Side-chain replacements in a minibinder against a bifunctional adenosylcobalamin biosynthesis protein

The starting design is a 66-residue minibinder that lays two helices against a bifunctional adenosylcobalamin biosynthesis protein from Pseudomonadota. All structures and binding changes described here are computed, not measured.

Target sequence: MKELILGGARSGKSAHAQRRAAASGLPVTVIVTGTAGDAEMAERIAHHRAARPVHWRVVEAPLELAAALRAHAAPGRCLIVDCLTLWLMNVIDGDFEAERRALLEALPGLPGEVLFVANEIGLGIVPLGAETRRFRDEAGRLNQDLAAACERVTFVAAGLPLVLKG

Starting design: HPLTEDEWYEEYQREKRRRIEIAQGFLFRRKGRRIRASDLSDEEKAERKRNAAALVEYLLDQIYND

In silico complex, binder last:
Amino acid sequence: MKELILGGARSGKSAHAQRRAAASGLPVTVIVTGTAGDAEMAERIAHHRAARPVHWRVVEAPLELAAALRAHAAPGRCLIVDCLTLWLMNVIDGDFEAERRALLEALPGLPGEVLFVANEIGLGIVPLGAETRRFRDEAGRLNQDLAAACERVTFVAAGLPLVLKG
Amino acid sequence: HPLTEDEWYEEYQREKRRRIEIAQGFLFRRKGRRIRASDLSDEEKAERKRNAAALVEYLLDQIYND
């Protein structure tokens, strides 16, 4: 089952994703989309920022997210992708259309539980400029595509989940 | 091995600076870019660089301060 978890800044969306993964009772792997120069530092940053259980596996996939999902998704396992918005930052000026297409094509076949964390930036105050508007628009479009492909969509605001789909 | 607060701050600033440099490097590429550098004044170029940096700072704050 695939779930998209959306929220704004300081919404509690990552904490909600962690609670959902822990409640599954399954082994958890976190796919982090940040780039830290090496895997050890990426893991340390991810654990500090999210306060995740230290026994959860962490895998770095800043660019080829679809490939990482195919490699790590399995029956009886839970994946958290943290996060789609940072991934978009990584790819928007590069192979974005190819990676977006690969991601969307991979979703129907993924086994196990998969949770996607993404920022809802369209309701927020954003900096000026054409690049900002492009990012806002592409992030909104990506979130719509993920919402269509996921069986469940949850919006987190003020630490409270609201199920939008599923 | 968890990061100390000082180590986290240093890594966060390092990542921010790196991402700003990358984003600014894409602003005026000839192919695959919407706007050509030859069509912009020095002030317009500086403004776009500032806006790109502001976007990176905004997004990293949104992502890492959940």

The binder's N-terminus and early first helix rest on target M41, R44, I45 and H48, and that helix continues past target T35, N90 and D93. The second helix covers a largely nonpolar surface that includes target L86, M89, P127 and F135. The binder's last residue, D66, meets the target segment from S11 to S14.

1. When L55F and Q62W are introduced into the starting design, predicted binding declines. Beforehand, binder L55 rests on target T132, and binder Q62 hydrogen-bonds to the backbone of target A9. The mutant cannot be placed reliably on the target. Both replacements add bulk and may crowd the interface, but their effects cannot be separated. The starting design remains the current lead.

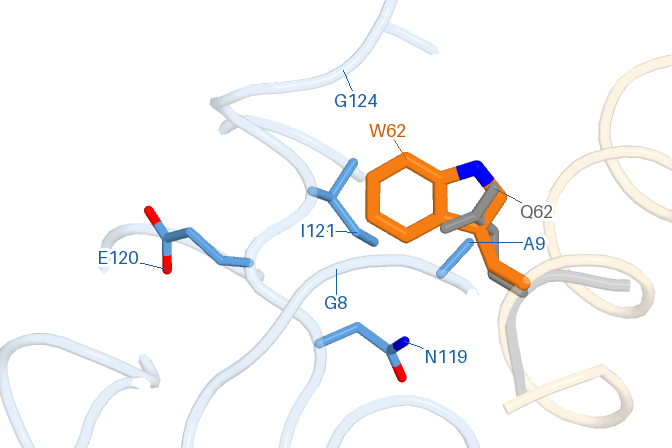
Binder Q62W beside target A9, N119 and I121, with the old side chain gray, the new one orange and target residues blue. Dashes in these pictures mark polar contacts in a single prediction; the description keeps to bonds found in a majority of the models.

2. P2E counts as a loss for predicted binding and is dropped. Binder P2 only grazes target R44, and the mutant has no dependable pose, so contacts do not explain the decline. Proline's rigidity may help to position the N-terminal loop.

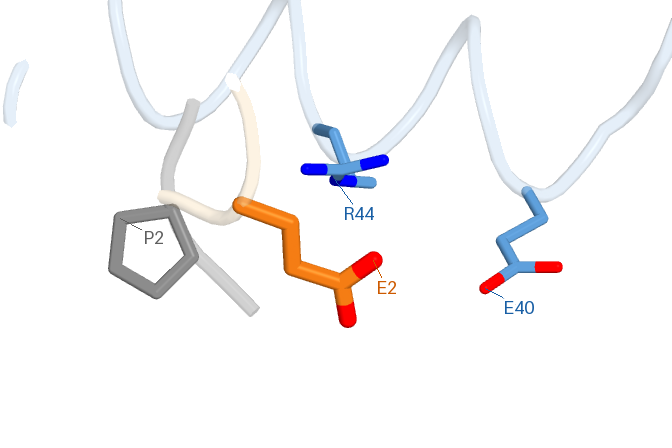
Binder P2E, overlaid on the earlier design's pose, with target E40 and R44.

3. Together, E15F, R48N and L59M sharply decrease the binder's predicted affinity. In the current lead, binder E15 brushes target T35, binder R48 forms a salt bridge with target E131, and binder L59 lies against target M89 and F135. The mutant's placement is uncertain. A short, neutral asparagine cannot preserve the salt bridge, although either accompanying replacement could also be responsible. None is kept.

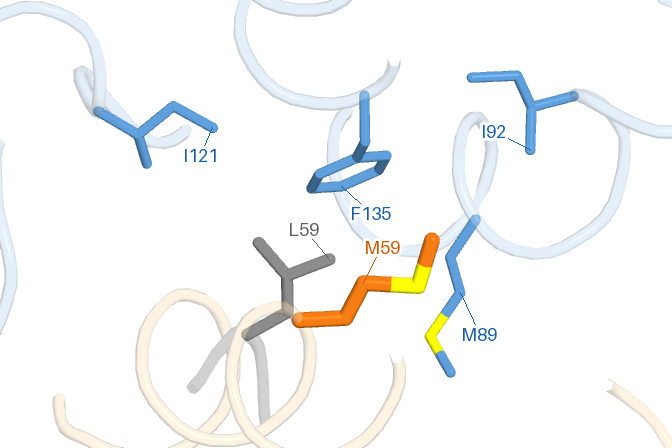
Binder L59M among target M89, I92, I121 and F135.

4. Judged against the current lead, the mutant carrying H1G, E15D and L27F has a firmer predicted hold on the target. Binder G1 keeps the backbone hydrogen bond to target R44, which needs no side chain, and binder D15 stays marginal near target T35. Binder F27 lies against target E131 as leucine did, perhaps offering a broader surface. Elsewhere, binder R19 gains contacts with target T33 and L86, while binder L55 and L60 lose some packing. No single replacement can be credited, and all three enter the current lead.

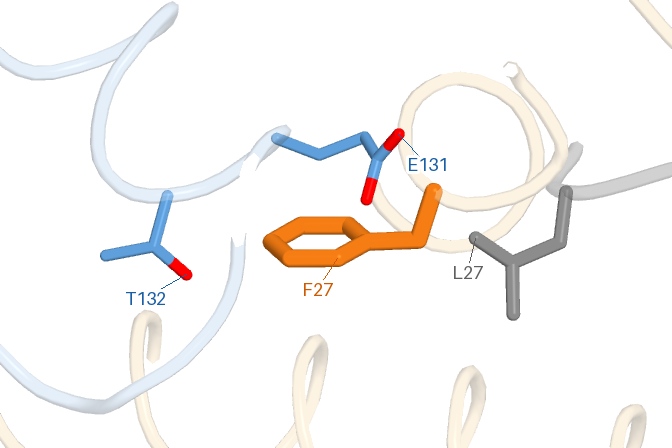
Binder L27F next to target E131 and T132.

5. With R19Y in the current lead, predicted binding declines steeply. Binder R19 hydrogen-bonds to target T33 and leans on target L86. Tyrosine keeps the L86 contact and the bond to the T33 backbone, loses the bond to the T33 side chain, and adds packing and a hydrogen bond at target N90. Binder I22, R34 and L59 also lose contacts. The rigidly held hydroxyl may fit poorly here, but the contacts do not clearly account for so large a decline. The lead is unchanged.

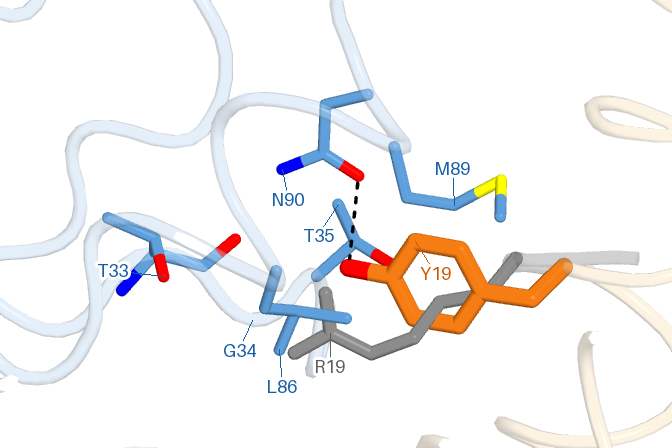
Binder R19Y with target T33, L86, M89 and N90.

6. The pair R18I and Q62L is a setback for predicted binding. Binder R18 hydrogen-bonds to the backbone of target T35, whereas isoleucine merely skims target D38. Binder L62 adds packing against target I121 but cannot make glutamine's bond to the backbone of target A9. Binder L3 and E7 also lose contacts with the target helix bearing R44. The lost polar links plausibly outweigh the added packing, and neither replacement is retained.

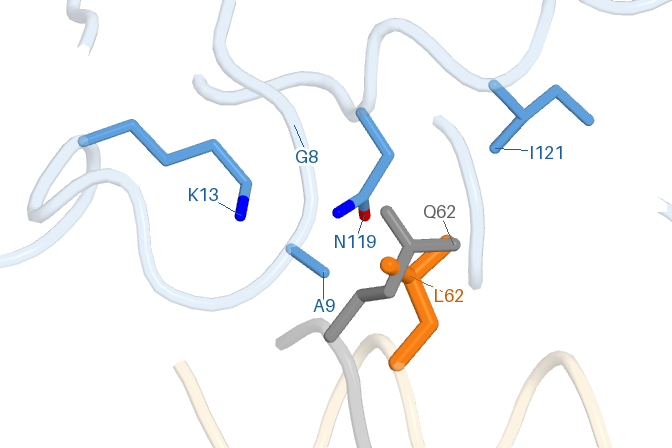
Binder Q62L near target A9, K13, N119 and I121.

7. The combination of K31R, L59W and D66L greatly decreases predicted affinity and is discarded. Binder K31 hardly reaches target R134, but binder L59 sits against target L86, M89 and F135. Binder D66 hydrogen-bonds along the target backbone from R10 to S14 and forms a salt bridge with target K13. No reliable pose emerges for the mutant. Leucine cannot reproduce the carboxylate's interactions, and tryptophan may be too large for position 59, so either could explain the result.

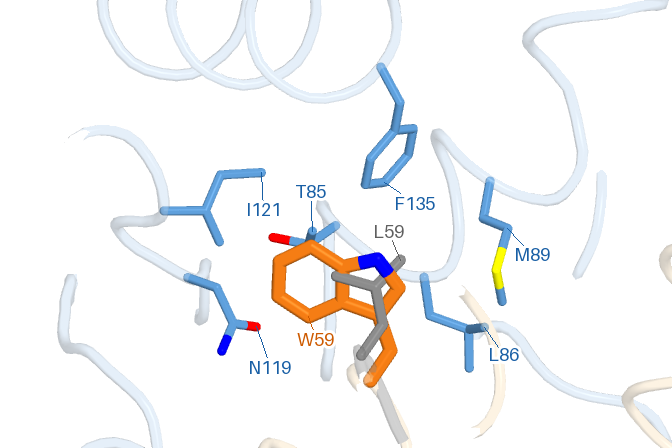
Binder L59W among target L86, M89, I121 and F135.

8. Relative to the current lead, the mutant with W8L, R18H and Y58V has a far looser predicted hold. In the lead, binder W8 lies on target H48 and R49, and binder R18 engages target T35. Binder Y58 covers target I125 to P127 and hydrogen-bonds to the I125 backbone. The mutant cannot be positioned with confidence. Removing aromatic surface from both helices is a likely cause, though this mutant alone cannot apportion it. The lead stands.

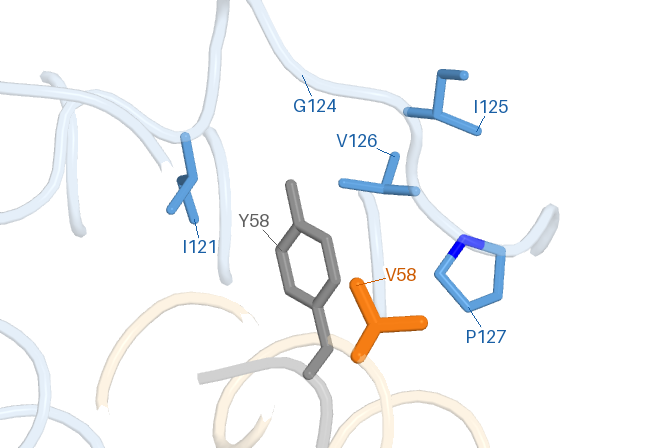
Binder Y58V beside target I125, V126 and P127.

9. When A54M is introduced, predicted binding falls sharply. Binder A54 makes only glancing contact with target P127, and the mutant has no trustworthy placement. There may be too little room beside this target loop for a long side chain. Alanine stays.

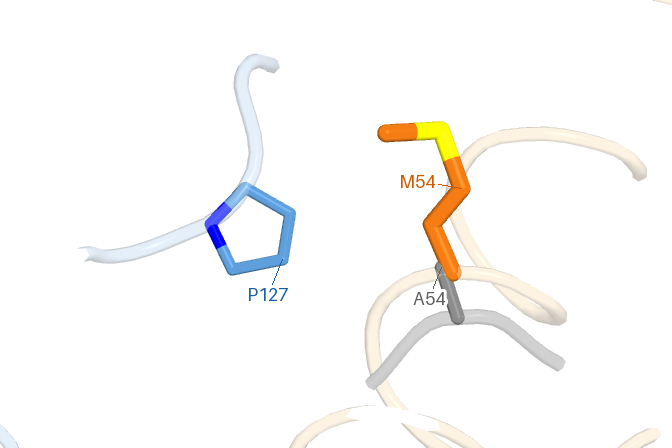
Binder A54M next to target P127.

10. R19F with A23M is a gain for predicted binding. Binder F19 gives up arginine's hydrogen bonds to target T33 and lies against target L86, M89 and N90. Binder M23 reaches target F135, whereas alanine touched target M89. Binder R18 also gains hydrogen bonds to target T35 and N90. Fuller coverage of this nonpolar patch probably helps. The contrast with R19Y suggests that a ring is better accommodated without a hydroxyl, but A23M could also account for the difference. Both replacements join the current lead.

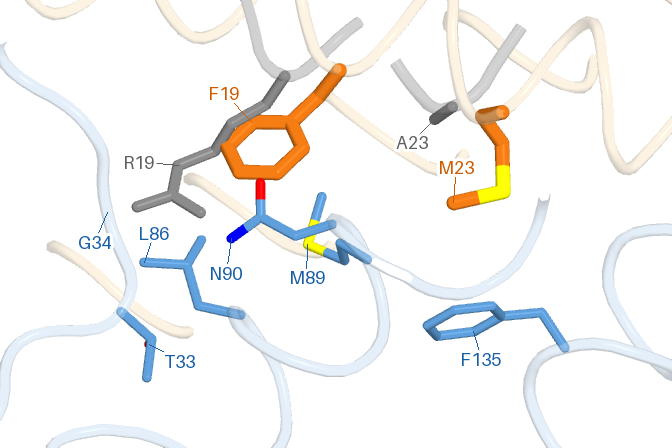
Binder R19F and A23M with target T33, L86, M89, N90 and F135.

11. Within the binder, R14H and F19K together decrease predicted affinity. Binder R14 hydrogen-bonds to the backbone of target T35, while the shorter histidine makes no lasting contact. Binder K19 still touches target L86 and M89 and hydrogen-bonds to target N90, but binder R18 loses its own bond to N90. The cost may come from shorter reach at position 14, a charge replacing the ring at position 19, or both. Neither is kept.

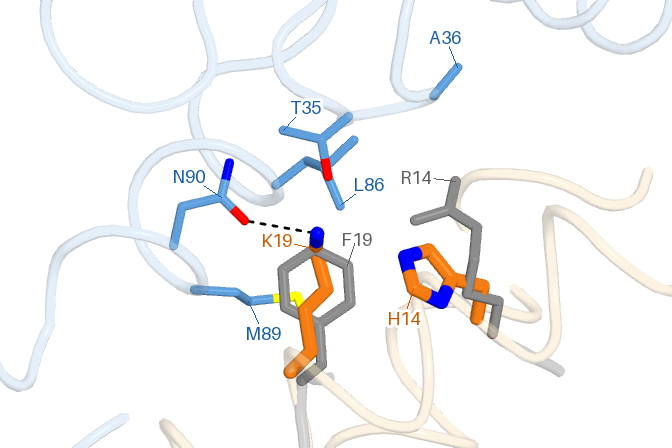
Binder F19K and R14H with target T35, A36, L86, M89 and N90.

12. Compared with the current lead, the E11F mutant's predicted hold is firmer. Binder E11 lies against target M41 and I45, whereas phenylalanine rests on I45 alone, and binder D66 loses some hydrogen bonding. The gain therefore seems to reflect the kind of contact: a nonpolar ring should suit isoleucine better than a carboxylate that must shed water to approach it. E11F is carried forward.

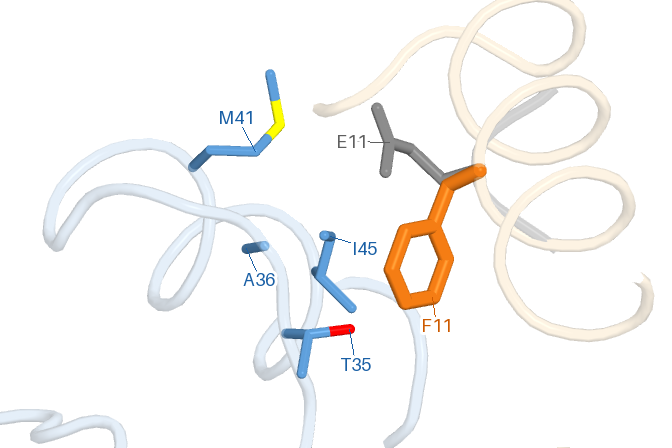
Binder E11F near target T35, A36, M41 and I45.

13. Once I63T is placed in the current lead, predicted binding declines. Binder I63 sits against target C83, T85 and L86. Threonine loses the T85 contact and gains a hydrogen bond to target N119, while binder L60 loses its packing against target M89. The new bond apparently does not make up for isoleucine's nonpolar fit, and isoleucine is retained.

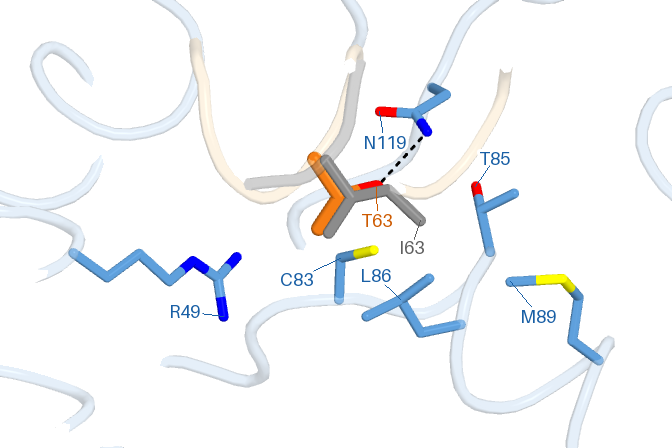
Binder I63T among target C83, T85, L86 and N119.

14. R29Y, L59M and I63M amount to a large loss for predicted binding. Binder Y29 keeps a backbone hydrogen bond to target R134 but forfeits arginine's salt bridge with target D93. Both methionines cover the same target residues as their predecessors, yet binder V56 and L60 lose packing against target M89, as does binder F26 against target D93. The missing charge pair or a poorer fit of the flexible, unbranched side chains could be responsible. The lead does not change.

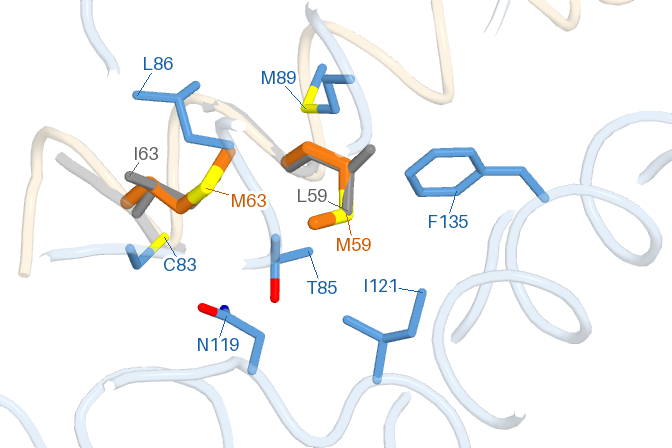
Binder I63M and L59M with target C83, T85, L86, M89, I121 and F135.

15. On its own, R18H leaves predicted affinity about the same. Histidine keeps the hydrogen bond to target N90 and loses arginine's contacts with target T35, which suggests that those contacts are dispensable in this setting. The current lead keeps R18.

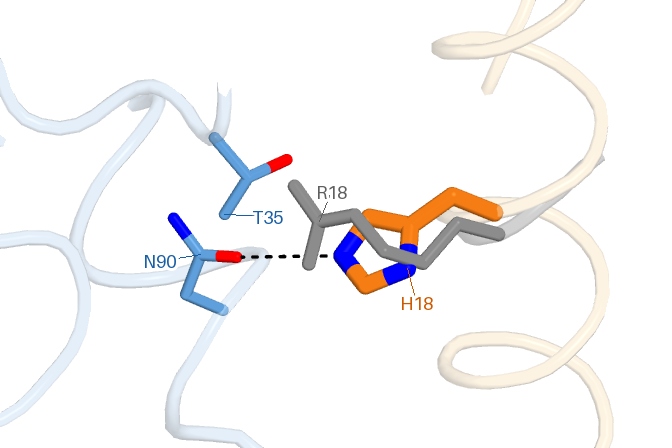
Binder R18H beside target T35 and N90.

16. Judged against the current lead, the W8L mutant's predicted hold is far looser. Binder W8 rests on target H48 and R49, and with leucine there the complex can no longer be modelled confidently. The broad indole ring probably supplies packing that leucine cannot match. W8L may thus have been enough to undermine mutant 8, although that mutant derives from an earlier lead. Tryptophan stays.

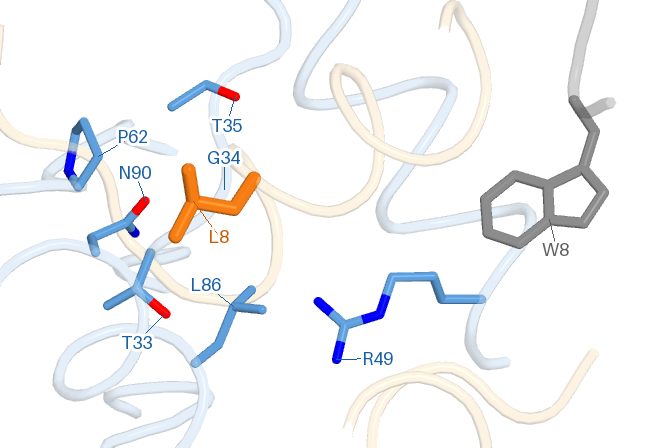
Binder W8L, overlaid on the earlier design's pose, with target T33, T35, R49 and L86.

The best design overall is mutant 12, which carries H1G, E11F, E15D, R19F, A23M and L27F. Its predicted binding is far better than that of the starting design, and its interface is modelled with confidence.

Final design: GPLTEDEWYEFYQRDKRRFIEIMQGFFFRRKGRRIRASDLSDEEKAERKRNAAALVEYLLDQIYND

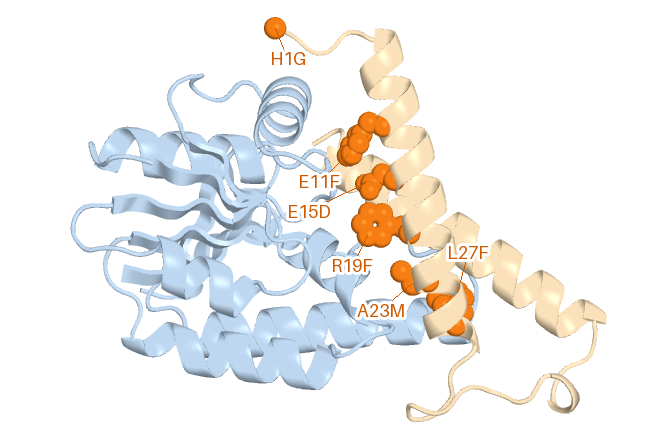
The whole final complex, with the target pale blue, the binder pale orange and side chains that differ from the start as orange spheres.

The predictions favor large nonpolar side chains along the binder's first helix. The clearest cases are W8 against target H48 and R49, and F11 against target I45. Binder F19 and M23 are favored as a pair over target L86, M89 and F135, while binder F27, near target E131, is supported only as part of a group. On the second helix, the predictions favor a small residue at position 54 beside target P127 and isoleucine at position 63 against target C83, T85 and L86.

Combined replacements give less direct support for keeping binder L59 and Y58, the hydrogen bonds from binder R14 and Q62 to the target backbone, and the salt bridges from binder R29, R48 and D66 to target D93, E131 and K13, respectively. Binder position 18 accepts arginine or histidine about equally. The predictions argue against glutamate at binder position 2, leucine at 8, tyrosine at 19, methionine at 54 and threonine at 63.